The surface that this binder covered belongs to a Sel1 repeat family protein from Legionella. It combines an exposed strand edge, a neighbouring stretch of helices with both oily and charged side chains, and a loop beside a tryptophan-bearing helix. The binder was a minibinder of 88 residues.

Here is the target: MNKKICLLFSAITLISINQNTNSAYLPCSMQPQKLKERSLELKKLADQDQEDRKASNIPPEEWSKISKRDAKRRKRVGEIFGEGCFHVGQDYDHAALIYQHGDTPDHFYQAFIWALKASELGVVDAKQFSALAIDRYLNSIGKKQLFGSQAMKFNGCFCMVPVEPTFPDATRQNYAGFSLIDKYNWIASLNENKNCSNTECDLNLLDSPQGTIPGFW

And here is the starting design: MSKLTISKEEFLEKSEDELLSLLGDNVRGFSKPLKLMIEKMKKAIRSAPDDTNIELAMFDLNDNGIGLIAKFVYDSETKEVTAIVPKP

In silico complex, binder last:
């Protein structure tokens, strides 16, 4: 009686390909179509932000509606960031624009960070935008500004909000593409044909300690 | 946008925090600069002749123009202070 044990196993062990493509588990960087859709959405949100501000004379009741839309746009930008979907300089630039129209110092600081990142990724004019954003942040926390992007008008005369004296002008040129003198010249031109004696506002703002980075002590 | 119109007397009597509360929650990101503007505006009103109009405004200076951040106006005829905080 023949016992034929024929163990012919082509056990093709198929490598189990894990195809868990749920967006909750897969990084956005591995989802090329999602990255593209999110970049288009960020651009649309930025375009809406700018469309809301096109009119030269926006009445108070329209500003209230714009403020509500701004908050919704910031929330959506935050969700897209939380997905990890920022991947090109334009994404950071659009997000920074939306956060620059925020309500808190944290929104202005976030706008600065994202504008700076956009600049590092080659977005033209993001350097100047980052300077505006950090100056708004510093002003919002009672500190002297760095770049001279904040001014006041008092009794018909423009003045520069006090600027941190220890921040190097070469750094202003590198980050923002302009010097502090360029900003003072702009103030002077706004005051042309007026009897304005002071170009710096009389405000009691905090200086940085000697040898520190302004706004970070 | 936040807008407040009050009498000279109320403006001078109220604290910066009370005045910010009347302007509303939307001005929280500007609370420190607005306190400084209120202080300066109060000082200007106290030191000026009675019939003097006073205007104080804060601006962004960007590449393409001037963005209004906040404006305070004292009208010497009505004896009222108006504060306007549009969003740029």
């Amino acid at each position: 009686m023949n016992k034929k044990i024929c163990l012919l196993f082509s056990a093709i062990t198929l490598i189990s390909i894990n195809q868990n493509t749920n967006s909750a588990y897969l990084p956005c960087s591995m989802q090329p179509q999602k990255l593209k859709e999110r970049s288009l959405e960020l651009k649309k949100l930025a375009d809406q932000d700018q469309e809301d501000r096109k009119a030269s004379n926006i009445p108070p009741e329209e500003w209230s509606k714009i403020s509500k839309r701004d908050a919704k746009r910031r929330k959506r930008v935050g969700e897209i960031f939380g997905e990890g979907c920022f991947h090109v300089g334009q994404d950071y630039d659009h997000a920074a624009l939306i956060y620059q129209h925020g309500d808190t110092p944290d929104h202005f600081y976030q706008a600065f960070i994202w504008a700076l990142k956009a600049s590092e990724l080659g977005v033209v004019d993001a350097k100047q935008f980052s300077a505006l954003a950090i100056d708004r942040y510093l002003n919002s926390i009672g500190k002297k500004q760095l770049f001279g992007s904040q001014a006041m008008k008092f009794n018909g005369c423009f003045c520069m909000v006090p600027v941190e004296p220890t921040f190097p002008d070469a750094t202003r040129q590198n980050y923002a593409g302009f010097s502090l003198i360029d900003k003072y010249n702009w103030i002077a031109s706004l005051n042309e044909n007026k009897n304005c004696s002071n170009t710096e506002c009389d405000l009691n703002l905090l200086d940085s300690p000697q040898g520190t980075i302004p706004g970070f002590w | 946008m936040s807008k407040l119109t009050i009498s000279k007397e109320e403006f001078l009597e109220k604290s910066e925090d009370e005045l910010l509360s009347l302007l509303g929650d939307n001005v929280r990101g500007f609370s420190k600069p607005l306190k400084l503007m209120i202080e300066k505006m109060k000082k200007a009103i106290r030191s000026a002749p009675d019939d003097t109009n006073i205007e104080l405004a804060m601006f962004d200076l960007n590449d393409n123009g001037i963005g209004l951040i906040a404006k305070f106006v004292y009208d010497s005829e009505t004896k009222e202070v108006t504060a306007i905080v549009p969003k740029p």

In the starting model, the binder's second strand paired with the target's backbone from S149 to N155. Its third helix lay over target residues N139 to G142 and reached F154, while its tail met the target's W63, H101 and D103. Every structure I describe was computed, and every binding outcome was judged from those predicted interfaces, with nothing measured. In each round, a script edited the best design so far, which I'll call the working design.

## Round 1: positions 60, 61 and 87

As for D60->A + L61->Y + K87->Q, the binder ended up with far worse predicted binding. The variant could not be placed on the target with confidence, so we have only the old contacts to go on.

The binder's D60 had formed a salt bridge with target R136 and a hydrogen bond with Q150. Its L61 had nestled against the target's W186 and I187, and its K87 had paired with target D103. Removing both charges while enlarging the leucine may have been too much, but we cannot separate the effects. The starting sequence remained the working design.

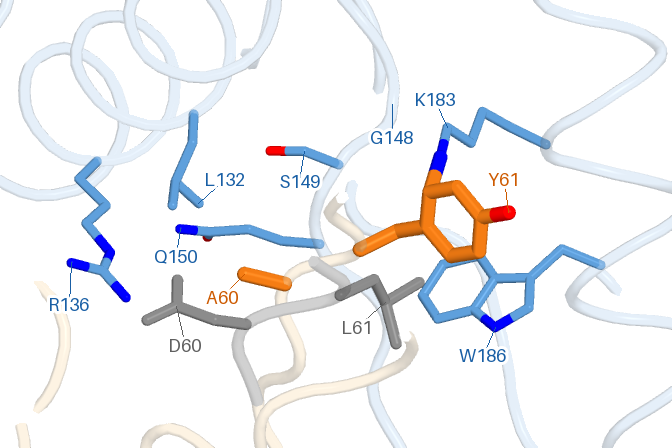
L61->Y and D60->A near target L132, R136, Q150 and W186, with old side chains gray, new ones orange and target residues blue. Only one of the repeated predictions is pictured each time, with dashes for its possible hydrogen bonds; the description keeps to bonds found in a majority of the models.

## Round 2: position 57

Following A57->E, the complex showed essentially unchanged predicted binding. The alanine, in the binder's pairing strand, had bonded to target K153 through its backbone. Glutamate kept that bond and added a salt bridge to the same lysine. Why no benefit? Perhaps water competed for these charges, as it often does on a surface. The edit was not kept.

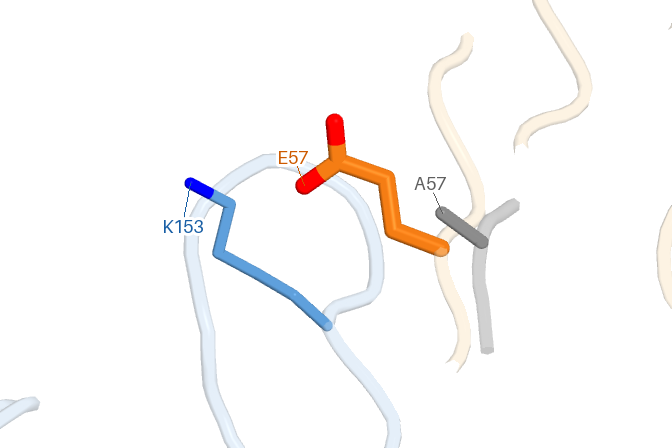
A57->E beside target K153.

## Round 3: position 86

As far as predicted binding went, P86->Q was strongly beneficial. This residue in the binder's tail rested against target W63 both before and after. Elsewhere, binder M37 and L61 lost contact with target M152 and S149 respectively, and binder K87 came near the like-charged R74 of the target.

Those changes do not explain the gain. Proline restricts the backbone, so one possibility is that glutamine let the tail settle more comfortably. This variant became the working design.

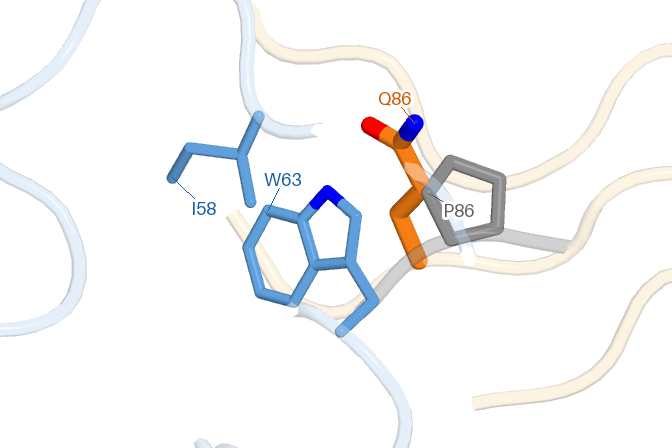
P86->Q with target I58 and W63.

## Round 4: positions 32, 60 and 62

The predicted outcome of K32->Y + D60->Q + N62->V was no real change in binding. In the binder's third helix, tyrosine lay against target I141 and G142 just as lysine had, and position 62 stayed at the fringe of the interface.

The binder's Q60 gave up the aspartate's salt bridge and its bond to target Q150, but hydrogen-bonded to target R136 and the backbone of L132. That suggests a neutral polar side chain could stand in for the acid, at least in this company. The working design stayed as it was.

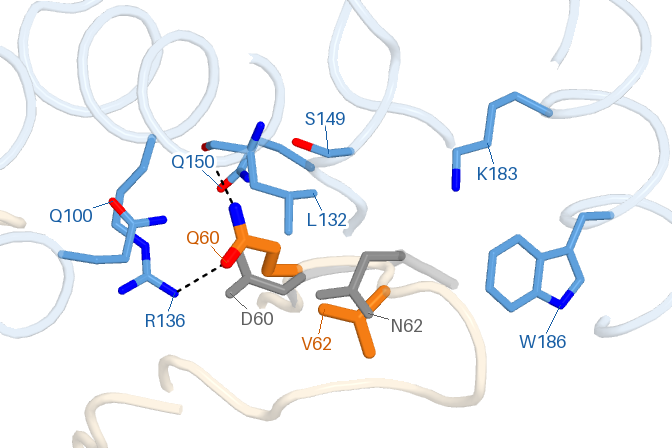
D60->Q and N62->V among target L132, R136, Q150, K183 and W186.

## Round 5: positions 56, 60 and 87

As for L56->Y + D60->W + K87->F, the binder was predicted to bind far worse, and no reliable bound arrangement emerged. Its L56 had sat against target M152 and F154, while D60 and K87 had paired with target R136 and D103. Aromatic rings could not reproduce those charge pairs and may also have crowded the interface, although no single edit can take the blame. All were dropped.

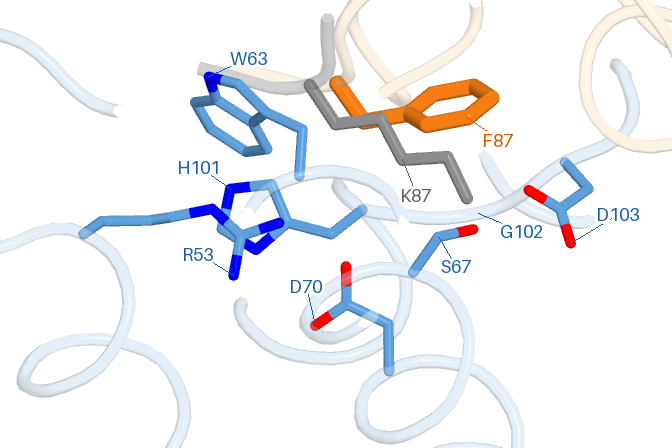
K87->F, with the variant laid onto the earlier design's pose, near target R53, H101 and D103.

## Round 6: positions 37, 58 and 87

Following M37->Y + M58->T + K87->Y, the modelled complex showed severely impaired binding. The binder's Y37 actually gained contacts, including a hydrogen bond to target N139, and its T58 still touched target M152.

In the tail, Y87 leaned on target H101 and F108 but lost the lysine's links to D103 and R53. The backbone bond between binder G29 and target D103 also disappeared. I suspect the loss of polar anchoring around that target loop, though the lysine was never changed alone. Nothing was carried forward.

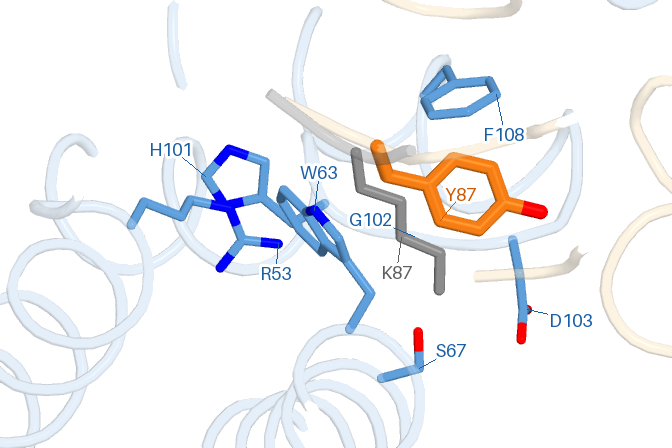
K87->Y with target R53, H101, D103 and F108.

## Round 7: position 59

For predicted binding, F59->Y was neutral. The binder's strand kept its backbone bond to target A151, and the ring still lay against target K153 and F158, although it no longer touched M152. The added hydroxyl found no partner, so the ring was probably what counted. Phenylalanine stayed in the working design.

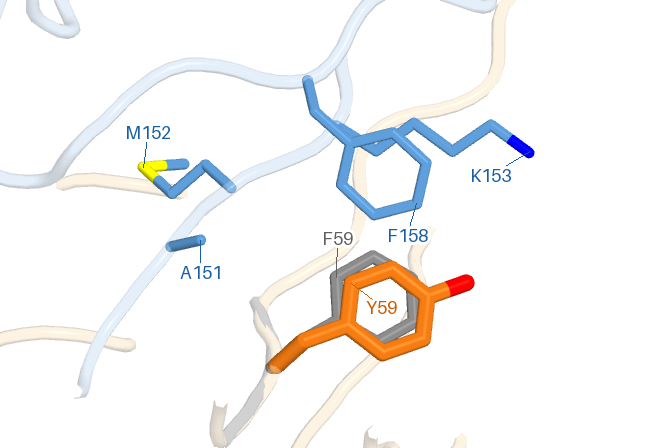
F59->Y beside target A151, M152, K153 and F158.

## Round 8: position 58

The outcome of M58->K was no appreciable change in predicted binding. Lysine's long hydrocarbon stem could touch target M152 as methionine had, and the new residue added a hydrogen bond to target Q150. Meanwhile, binder N26 lost its bond to target S67. The exchange appeared roughly even, and it was not adopted.

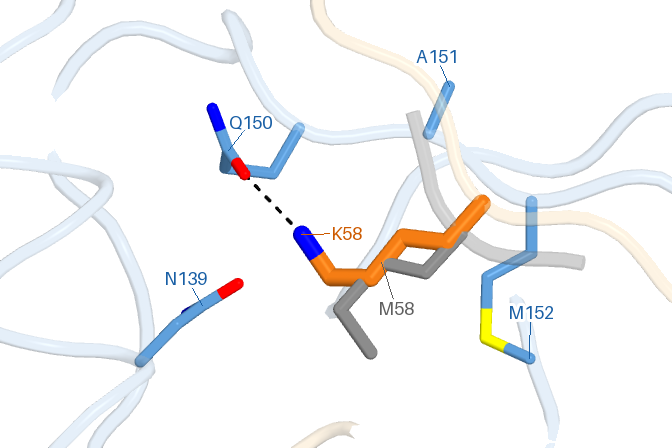
M58->K near target N139, Q150 and M152.

## Round 9: position 3

With K3->R, the binder was expected to bind about as well as before. Both side chains, projecting from the binder's first strand, touched target P60. One long, positive residue had replaced another without finding a new partner, which plausibly accounts for the result. The lysine stayed.

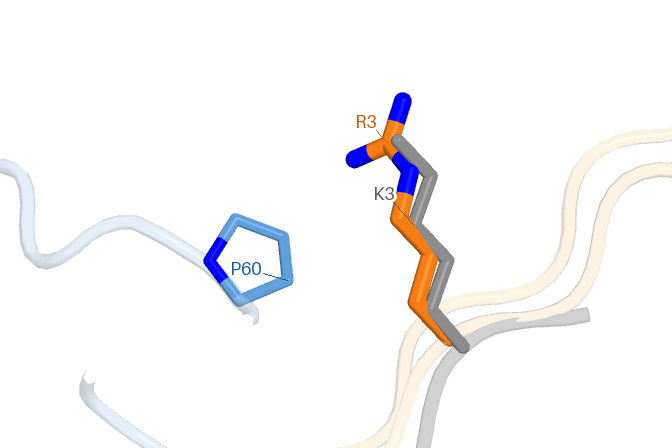
K3->R beside target P60.

## Round 10: positions 29, 44 and 62

Following G29->Y + A44->F + N62->Q, the complex showed much poorer predicted binding. The binder's F44 still met target F154, and its Q62 lay against target L132.

In the loop, binder Y29 spread over target D103, T104 and F108, but the glycine's backbone bond to D103 was gone, and neighbouring binder F30 lost its hold on target F108. Glycine permits close approaches and backbone angles that other residues resist, so the tyrosine may have disturbed this loop. The other edits could have contributed too, and the set was discarded.

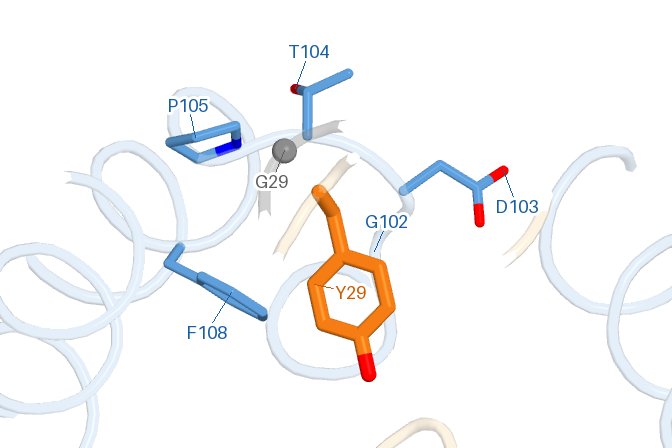
G29->Y with target D103, T104 and F108.

## Round 11: position 55

As far as binding the target went, E55->W was predicted to be highly detrimental. At this end of the binder's pairing strand, the backbone bonds to target N155 survived, and tryptophan added contacts with target K153, N155 and G156.

So the contacts leave the loss unexplained. A bulky ring may have been awkward here, or the negative charge may have helped near target K153. Either way, touching more of the target did not improve the prediction, and glutamate was retained.

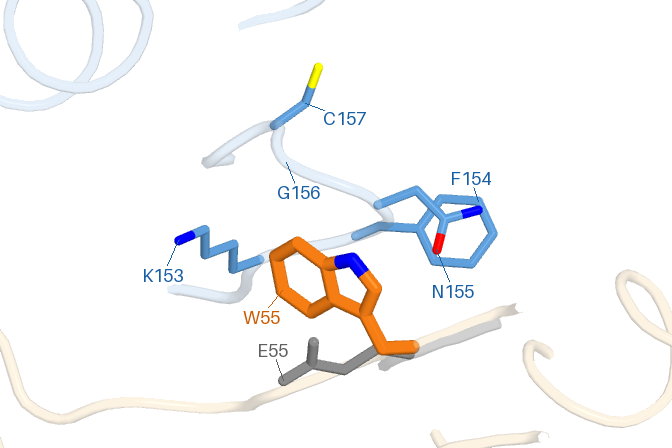
E55->W along target K153, F154, N155 and G156.

## Round 12: positions 33, 56 and 62

The predicted outcome of P33->D + L56->W + N62->R was a loss of binding. The binder's D33 still touched target N139 but lost the proline's contact with S140. Its W56 kept target M152 and F154 and added K153, while binder K40 left F154 for a salt bridge with target D202.

The binder's R62 also brought a positive charge close to target R136. That repulsion and the reshuffling around F154 are both plausible costs. The working design did not change.

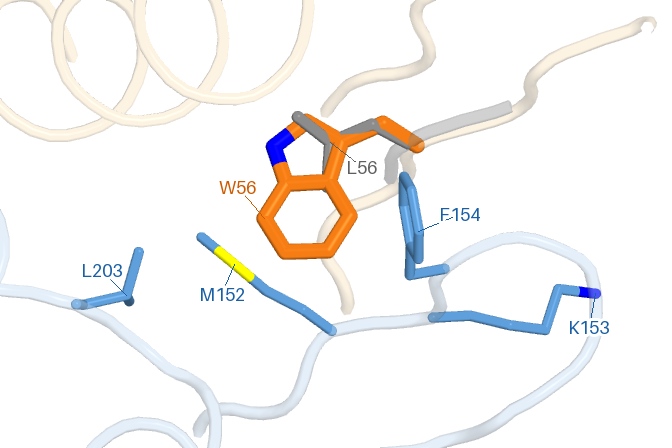
L56->W against target M152, K153, F154 and L203.

## Round 13: position 30

As for F30->W, the binder ended up with much the same predicted binding. The larger ring in this binder loop stayed on target F108 and extended to R136 and N139. There was apparently room for it, but little reward for reaching those polar neighbours. The edit was left behind.

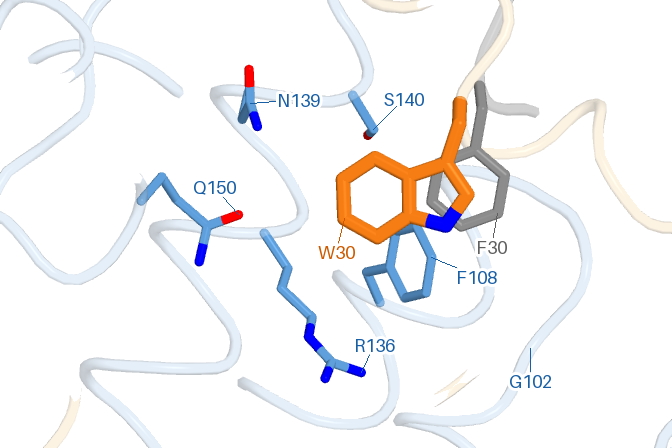
F30->W with target F108, R136 and N139.

## Round 14: positions 3, 26 and 59

Following K3->Y + N26->E + F59->Y, the complex showed improved predicted binding. The binder's Y3 rested on target P60, and aromatic rings often sit well against proline. Its E26 lost the asparagine's hydrogen bond to target S67 and only grazed S67 and D103. Its Y59 behaved as it had in round 7.

Since F59->Y alone had been neutral, the gain may have come from the other edits or from the combination; the contacts do not settle it. All three entered the working design.

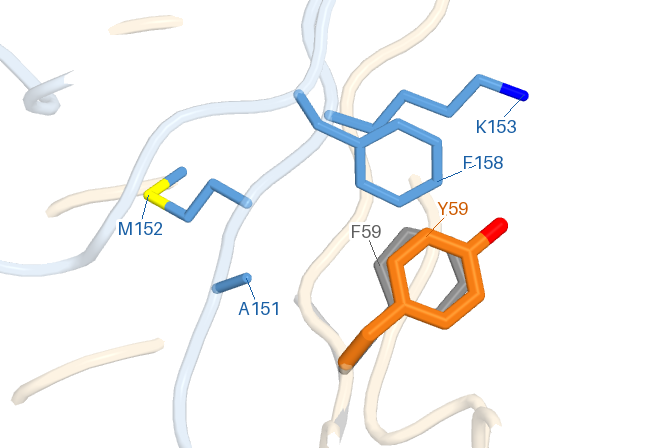
F59->Y with target A151, M152, K153 and F158.

## Round 15: positions 8, 66 and 84

In terms of predicted binding, K8->R + I66->P + I84->L was neutral. Binder positions 8 and 84 had no lasting contact with the target before or after. In the binder's third strand, P66 kept the isoleucine's contact with target L190 and also reached F158. Proline often disrupts strands, but here its nonpolar ring seemed an adequate substitute. These edits were not kept.

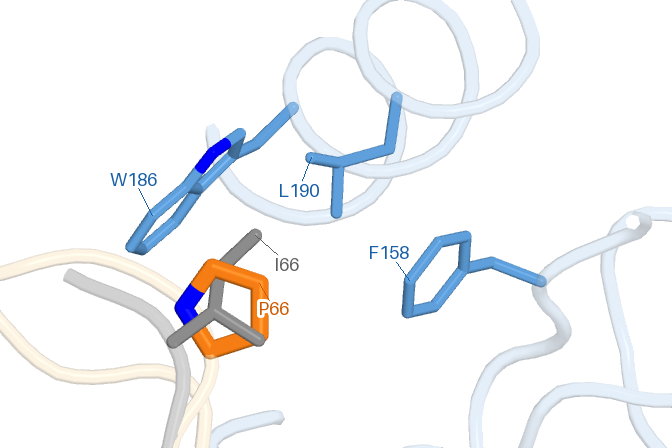
I66->P near target F158, W186 and L190.

## Round 16: positions 32, 57 and 77

The outcome of K32->E + A57->E + E77->K was no real change in modelled binding. Despite its reversed charge, binder position 32 stayed against target I141 and G142 and added S140, suggesting that charge mattered little there. The binder's E57 kept its backbone bond to target K153, this time without a salt bridge, and its position 77 remained clear of the target. The working design stood.

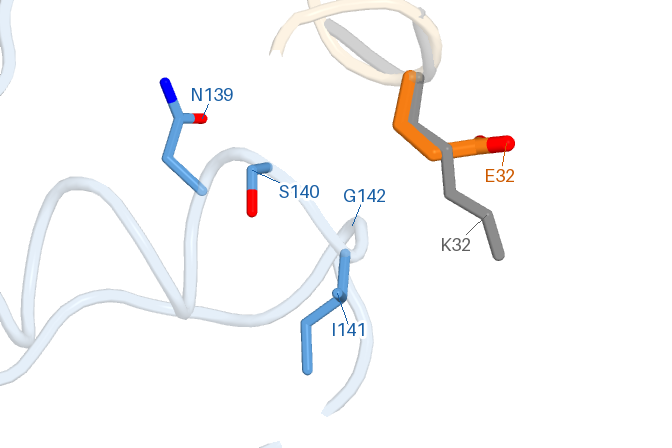
K32->E beside target N139, S140, I141 and G142.

## What the predictions favored

The best design overall came from round 14 and carried K3->Y + N26->E + F59->Y + P86->Q. Its interface was modelled with confidence, and its predicted binding was far better than that of the start.

Here is its sequence: MSYLTISKEEFLEKSEDELLSLLGDEVRGFSKPLKLMIEKMKKAIRSAPDDTNIELAMYDLNDNGIGLIAKFVYDSETKEVTAIVQKP

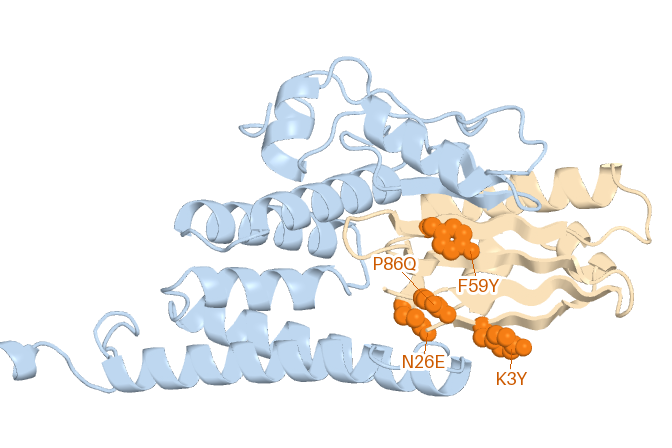
The whole final complex, with the target pale blue, the binder pale orange and the side chains that differ from the start shown as orange spheres.

So what did this target want? The predictions favored a binder strand paired with its exposed edge through the backbones of binder residues 55, 57, 59 and 61. Along that strand, the best design used leucine at 56 against target M152 and F154, an aromatic ring at 59 against F158, and leucine at 61 against W186. Binder position 60 seemed to need a polar partner for target R136, with aspartate retained and glutamine tolerated.

Around target D103, the favored binder kept glycine at 29 and lysine at 87, with an aromatic ring at 30 against target F108. Glutamine at binder position 86, beside target W63, gave the clearest predicted gain, while tyrosine at 3 and glutamate at 26 were supported only as part of a set. Binder positions 32, 57 and 58 tolerated quite different side chains.

The clearest thing to avoid was tryptophan at binder position 55, where glutamate fared far better in the models. With less certainty, because the edits came in groups, the predictions also argued against replacing the binder's K87 or G29, removing the polar side chain at 60, adding bulk at 56 or 61, and placing a positive charge at 62 beside the target's R136.